Substitutions in a minibinder designed against a putative thioesterase domain

The target is a putative thioesterase domain-containing protein from Pseudomonadota.

Target sequence: MTPLDLEAYLHAHIPLSAAMQVQVEEMTEEHVRLSAPLAPNINHRETVFGGSASALSILTAWSLLHVRLSSAGVSAHLVIQSNRMEYLKPVACAFSARSTLADIGQWPGFLRMFHRRGKARIVVAAELLDDGVLAGRFEGEFVALANVES

Starting binder sequence: GLEELKEMVFIFKALANSVAQRLRNAIAAPVVSDKTFAKLKEQVKYVAETYKERTKEVGGKSPELRKQLKEALEEVLRLFALLKKKKKAQ

Predicted structure:
Amino acid sequence: MTPLDLEAYLHAHIPLSAAMQVQVEEMTEEHVRLSAPLAPNINHRETVFGGSASALSILTAWSLLHVRLSSAGVSAHLVIQSNRMEYLKPVACAFSARSTLADIGQWPGFLRMFHRRGKARIVVAAELLDDGVLAGRFEGEFVALANVES
Amino acid sequence: GLEELKEMVFIFKALANSVAQRLRNAIAAPVVSDKTFAKLKEQVKYVAETYKERTKEVGGKSPELRKQLKEALEEVLRLFALLKKKKKAQ
């Protein structure tokens, strides 16, 4: 899976990501960084709409889990259960969000629980960035659920 | 099955549209850097190679799906030609 493949997947299955013009800038098992331009995500004060900032942060966190599960050969339904977003400063340009596991040490246990129970939880962190400078912090708890056999 | 081919073509159209939007952004910008142009060229090549693979997978099973693949690729190539003209004129 290439960064363009992930980008196409997001746009096809999450039409809002296409409307936001989300692009995949970095894609590894350690990090996913997504970017978006200002124009479709602008608010009435000519800065990034907070909803777009939160949405991009959720998307990058979800994408990291998707990449890691795919690399592990695991098929799962991913849902976000809860999250929080701190807006540290306004952004008036193109912006990005970069994800990481909140605690990488949790990954083996997450996989074991998923294999045993068909359900597991994990926390993903992300940073909202303005040209590499921190503008927000995100943390979300995701649930992986086993897919139903057809 | 046909449903799997439809999903595959749907994803390809999203890939092509994503690169098309990147090309439109570059065409609209005041200047296209050598680095940006080289990256877009690689992405257009990827779309074209994926088109070849998807066309083989569809084969003769659906003229409509082959048409959708072709139309999506043609828009990307049209935009890339415009970008090349812009780059040359800079």

All structures and outcomes described here are computational predictions, and binding has not been measured.

The first variant carries F10→K in the binder's first helix, where the phenylalanine packs against target A12. It is superior to the starting design by the score and becomes the working design. K10 still lies against A12 and adds a hydrogen bond to that residue's backbone. Lysine probably suits this spot because its aliphatic stem preserves the packing while its amino group supplies a donor that phenylalanine lacks.

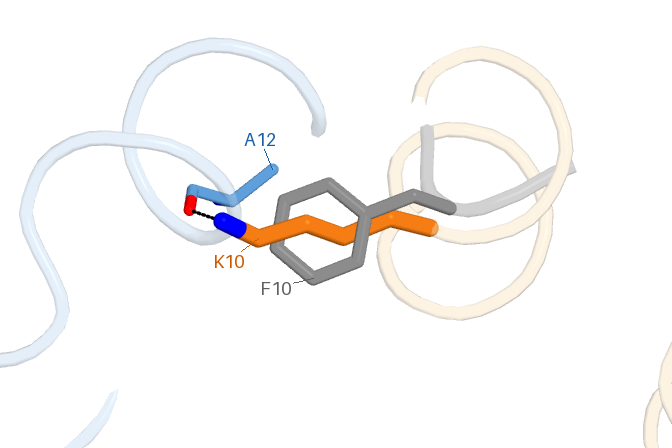
F10→K beside target A12, with the old side chain in gray, the new one in orange and target residues in blue. Dashes in these pictures mark polar contacts in a single prediction; a bond that most other predictions lack is treated as absent in the text.

Variant 2 combines V19→L/R22→P. Binder V19 touches target L4, while R22 forms a salt bridge with target E7 and rests against target L4 and Q23. By the score, the pair is far inferior to the working design, and no reliable complex is predicted. Proline removes the positive charge and tends to disrupt a helix, making it a plausible cause, although the larger leucine may also contribute.

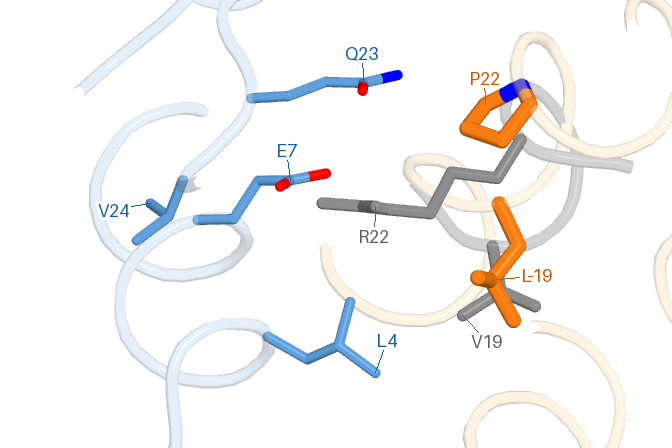
V19→L/R22→P, laid onto the earlier design's pose, with target L4, E7, Q23 and V24.

Variant 3 makes K10→E/R22→V, replacing the binder lysine that bonds to the backbone of target A12 and the arginine that pairs with target E7. The score falls far below that of the working design, and the binder's placement becomes uncertain. Glutamate cannot donate lysine's hydrogen bond and valine cannot form a salt bridge, so either loss, or both, could be responsible.

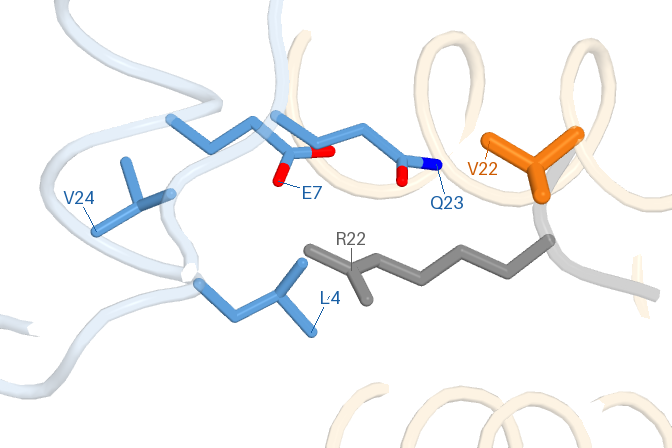
R22→V with target L4, E7, Q23 and V24.

In variant 4 the substitutions are E7→F/R22→K. The binder's E7 hydrogen-bonds to target H13, and R22 contacts target L4, E7 and Q23. This variant is inferior by the score. K22 keeps the salt bridge and the Q23 packing but no longer reaches L4, and F7 lies against H13 without a hydrogen bond. Binder I11 also loses H13, while L15 gains target A8. Retaining a positive charge may limit the damage, but the cost cannot be divided between the two substitutions.

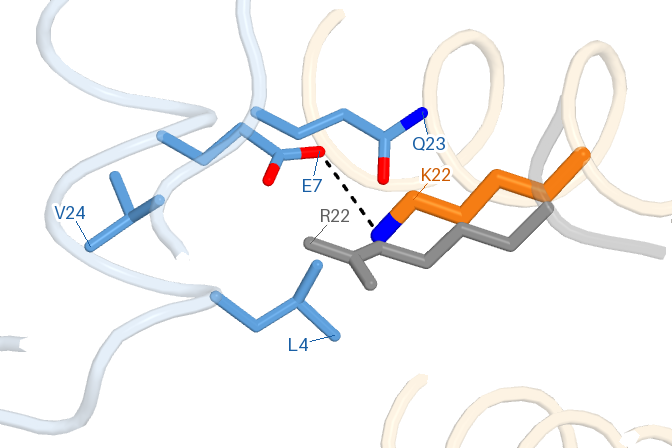
R22→K with target L4, E7, Q23 and V24.

Variant 5 tests I11→L, at a binder position that packs against target H13. The score is essentially unchanged, and the working design keeps isoleucine. L11 retains H13 and also touches target Y9. The two hydrophobic side chains are the same size and appear to serve equally well, despite the added contact.

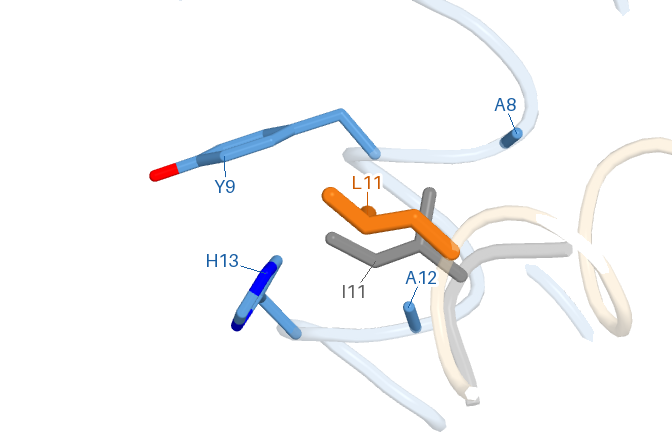
I11→L with target A8, Y9, A12 and H13.

Variant 6 pairs V19→A/Y46→F. Binder V19 rests on target L4, and Y46, in the second helix, packs against target D5 and hydrogen-bonds to it. The result is markedly inferior by the score. A19 has no consistent target contact, and F46 lies against L4 instead of D5. Binder R22 loses L4 as well, although L15 picks up target A8. Both reduced hydrophobic cover of L4 and removal of the tyrosine hydroxyl are reasonable explanations.

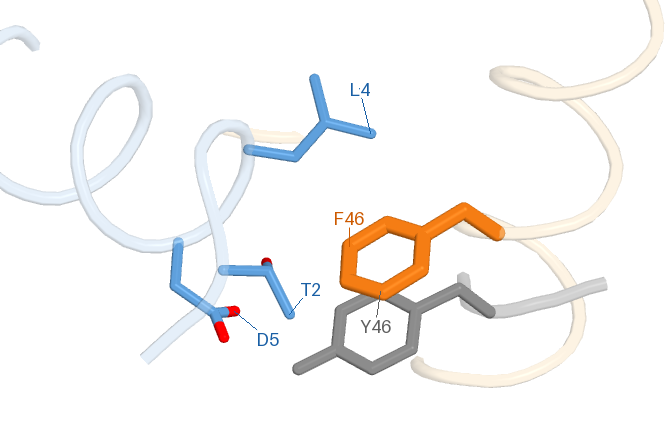
Y46→F with target T2, L4 and D5.

Variant 7 introduces T36→E in the binder's second helix, where the threonine makes no persistent contact with the target. It is on a par with the working design by the score and is not retained. E36 likewise stays clear of the target, which probably explains why the added charge matters so little.

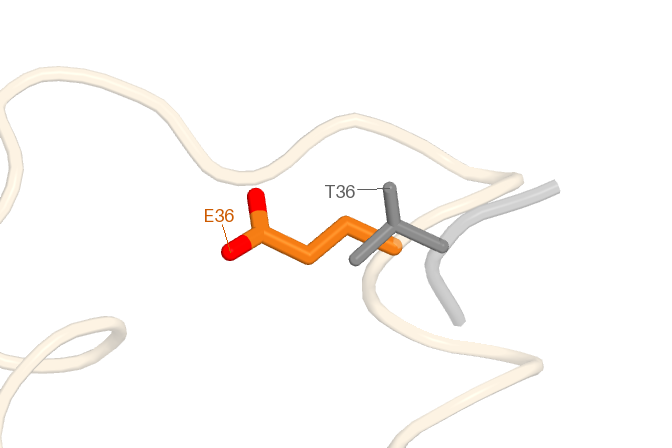
T36→E, with no target residue close enough to be drawn.

Variant 8 carries L15→M/E57→K. Binder L15 packs against target L4, whereas E57 has no regular partner on the target. The combination is superior by the score and becomes the working design. M15 spans target L4, D5 and A8, while K57 remains out of contact. Nearby, binder I11 gains target A8, A14 gains target H11, and R22 forms a hydrogen bond to target Q23 while giving up L4. The longer, more flexible methionine may fit the target helix more closely, but neither substitution is tested alone, so the gain belongs to the pair.

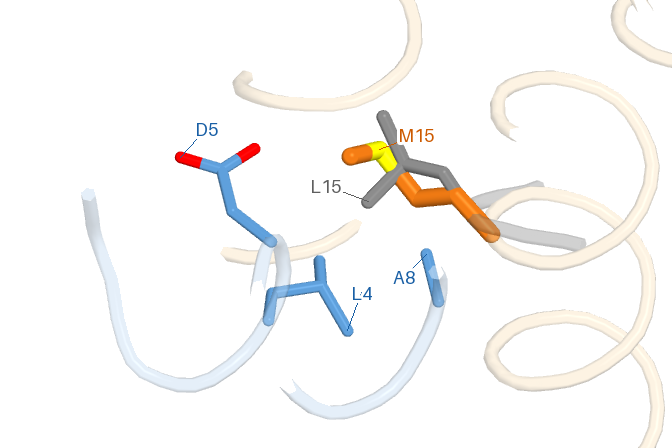
L15→M with target L4, D5 and A8.

Variant 9 makes A14→E/S18→H. Binder A14 sits against target A8, H11 and A12, and S18 hydrogen-bonds to target E7. By the score it is far inferior, and the prediction yields no dependable binding arrangement. Both replacements enlarge small residues on the contacting face, so they may hold the helices apart. The glutamate also brings a negative charge toward two nonpolar alanines.

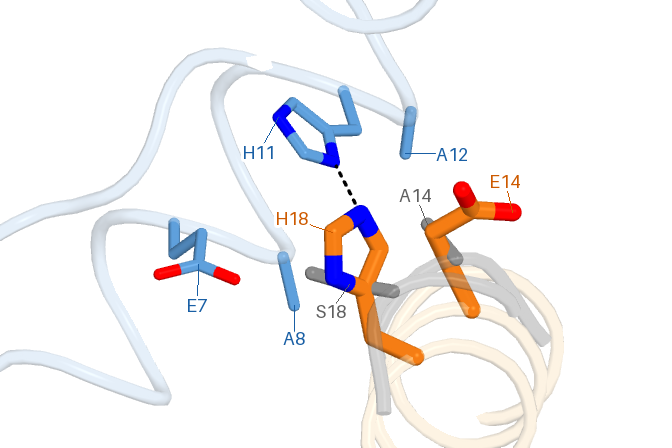
A14→E/S18→H with target E7, A8, H11 and A12.

In variant 10, Q21→V replaces a binder glutamine that packs against the target's own Q21, in a loop. The score shows no appreciable difference, and glutamine stays. V21 only grazes the target residue, and binder R22 loses its hydrogen bond to target Q23. Neither interaction seems essential to the predicted complex.

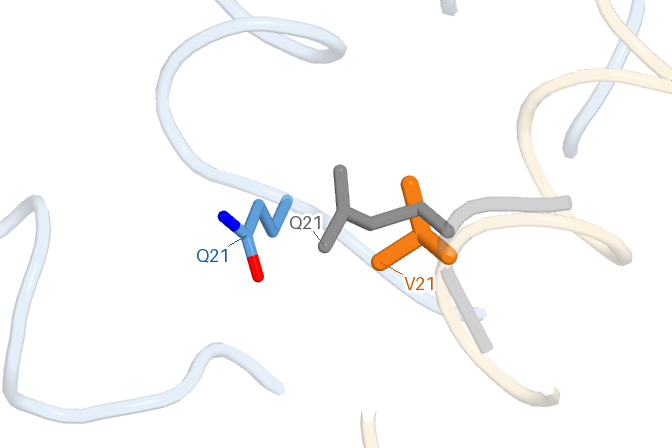
Binder Q21→V with target Q21.

Variant 11 combines R22→Q/Y46→N. Binder R22 has its salt bridge to target E7 and both packs against and hydrogen-bonds to target Q23. Y46 covers target T2 and D5 and hydrogen-bonds to the latter. A large drop in the score leaves this variant inferior. Q22 keeps the Q23 packing but offers E7 only a neutral hydrogen bond, N46 just brushes target L4, and binder M15 loses D5. New hydrogen bonds from binder N25 to target Q21 and from binder K39 to target Q23 do not compensate, suggesting that the lost charge, the lost ring or both count for more.

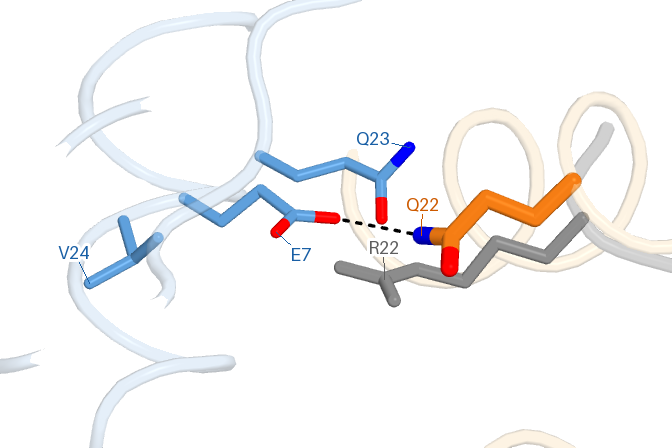
R22→Q with target E7, Q23 and V24.

Variant 12 carries A14→L/V19→D, altering the binder alanine that faces target A8, H11 and A12 and the valine that meets target L4. It proves far inferior by the score, with no well-defined position on the target. Leucine may be too bulky for the space at position 14, and aspartate puts a charge next to a hydrophobic side chain. Their separate effects are unknown.

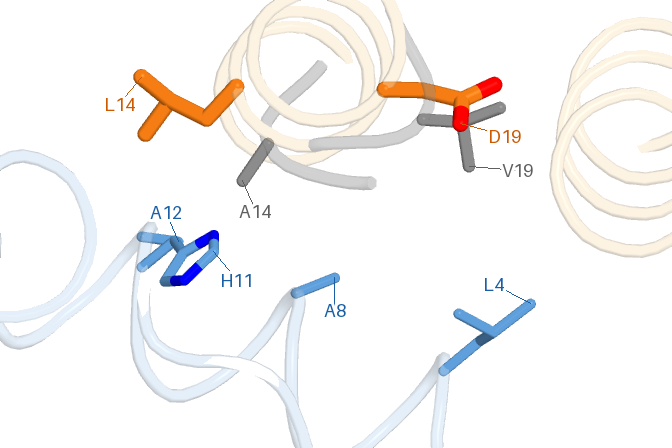
A14→L/V19→D with target L4, A8, H11 and A12.

Variant 13 is the single substitution R22→E, at the binder arginine that engages target E7 and Q23. The score places it far below the working design, and the model cannot dock it with confidence. Reversing the charge sets one carboxylate opposite another at target E7, probably turning attraction into repulsion.

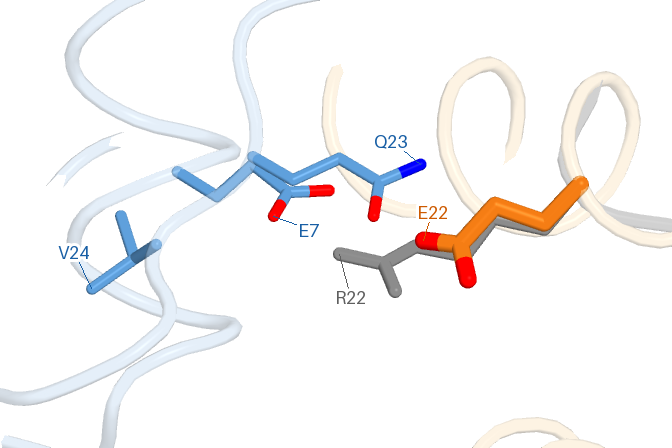
R22→E, laid onto the earlier design's pose, with target E7, Q23 and V24.

Variant 14 makes Y46→S, replacing the binder tyrosine that lies over target T2 and D5 and hydrogen-bonds to D5. This variant is greatly inferior by the score. S46 loses those contacts and makes only a marginal one with target L4. Serine has a hydroxyl but apparently cannot carry it far enough. Taken with the phenylalanine and asparagine variants, which both include a second substitution, this suggests that the site favors a ring and a hydroxyl together.

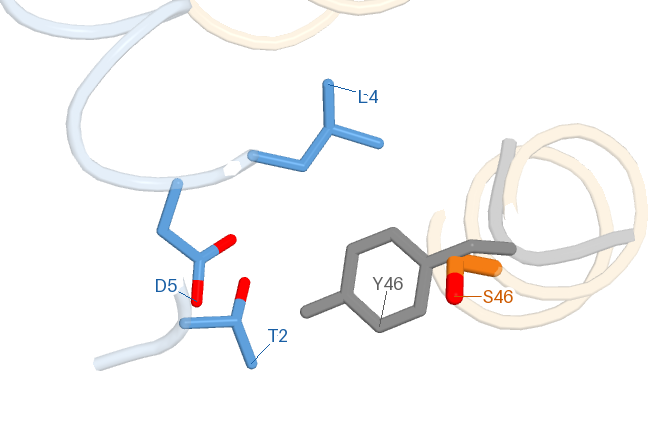
Y46→S with target T2, L4 and D5.

Variant 15 applies I11→L to the current working design, in which the binder isoleucine packs against target A8. The two are about equivalent by the score, so isoleucine remains. L11 touches target Y9 instead, and binder S18 adds packing against target E7, while binder A14 loses target H11 and M15 loses target A8. These small gains and losses may offset each other.

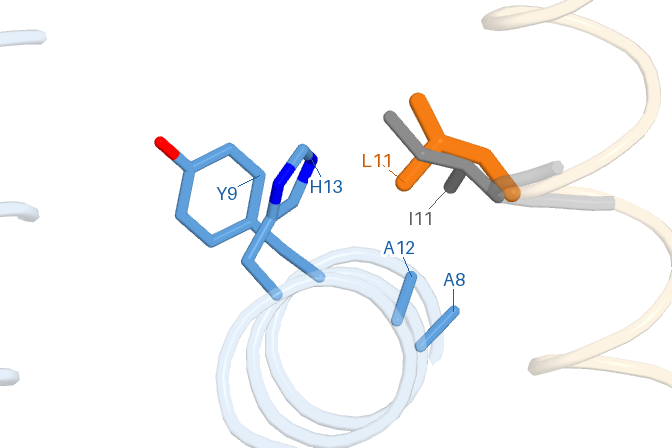
I11→L with target A8, Y9, A12 and H13.

Variant 16 tests R22→V alone, again replacing the binder's link to target E7 and Q23. By the score, it is inferior by a wide margin. V22 still packs against Q23, but the salt bridge and hydrogen bond are gone. Since variant 10 loses that hydrogen bond at no evident cost, the salt bridge is probably the more important interaction. This substitution could also account for much of the decline in variant 3.

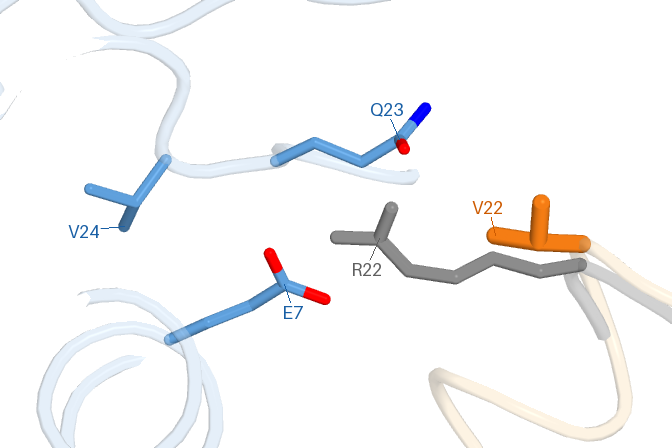
R22→V with target E7, Q23 and V24.

Variant 17 introduces A14→P, where the binder alanine nestles against target A8, H11 and A12. The outcome is far inferior by the score. P14 keeps H11 and A12 but loses A8, and the hydrogen bonds from binder K10 to target A12 and from binder R22 to target Q23 both disappear. Proline lacks the backbone amide hydrogen that a helix uses, so it may distort the first helix and shift contacts on either side.

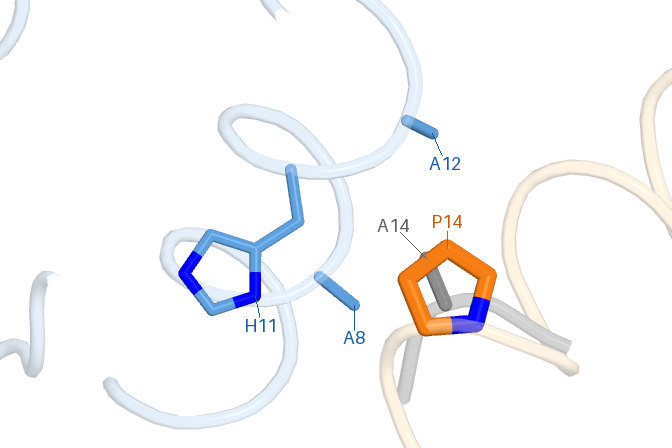
A14→P with target A8, H11 and A12.

Variant 18 makes I11→N at the binder residue resting on target A8. It is inferior to the working design by the score. N11 has only glancing contact with target A8, A12 and H13. Because leucine is tolerated here, the likely reason is that a polar amide packs less well on this patch than a hydrophobic side chain does.

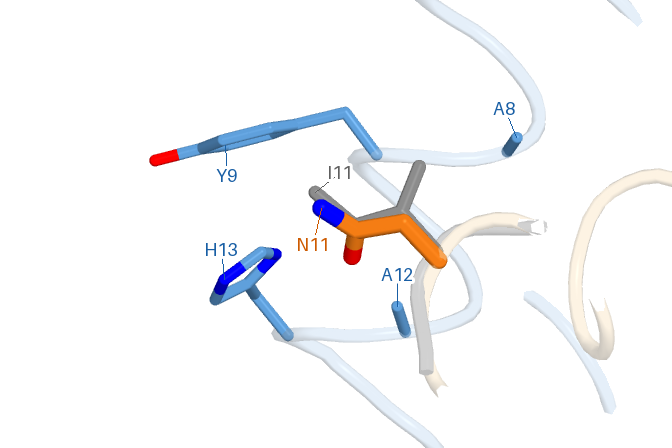
I11→N with target A8, Y9, A12 and H13.

The best design overall is variant 8, which carries F10→K/L15→M/E57→K relative to the start. It is far superior to the starting design by the score, and its interface is predicted with confidence.

Final binder sequence: GLEELKEMVKIFKAMANSVAQRLRNAIAAPVVSDKTFAKLKEQVKYVAETYKERTKKVGGKSPELRKQLKEALEEVLRLFALLKKKKKAQ

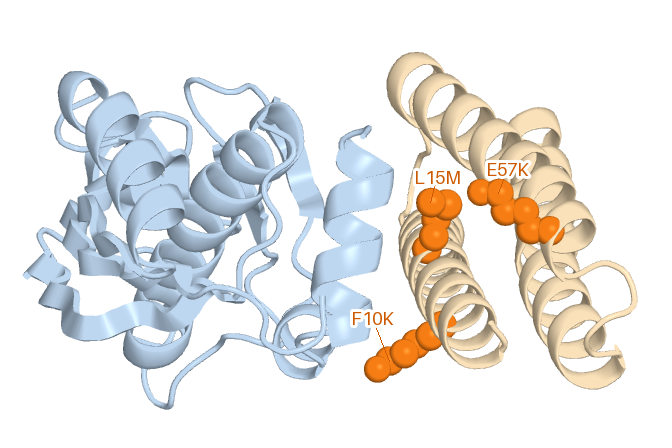
The whole final complex, with the target in pale blue, the binder in pale orange and the side chains that differ from the start as orange spheres.

On this target, the predictions favor a binder that covers the helix from L4 to H13 and anchors itself with polar contacts. Binder position 22 needs a long, positively charged side chain facing target E7, with arginine the best supported. Position 46 favors tyrosine, which packs against target T2 and D5 and hydrogen-bonds to D5. Position 14 favors alanine against target A8, H11 and A12, and lysine at position 10 is preferred to phenylalanine for reaching the A12 backbone. Position 11 needs a hydrophobic residue, either isoleucine or leucine.

Methionine at binder position 15, valine at 19, serine at 18 and glutamate at 7 also belong to the favored interface, although each is examined only alongside another substitution. Binder K39 pairs with target E25 and Q43 packs against target L4, but neither is varied. Binder positions 21 and 36 tolerate the replacements tried.

The predictions argue against removing or reversing the charge at binder position 22, shortening Y46, making position 11 polar and placing proline in the contacting helix. With less certainty, they also disfavor bulky residues at positions 14 and 18 and a negative charge at position 19, beside target L4.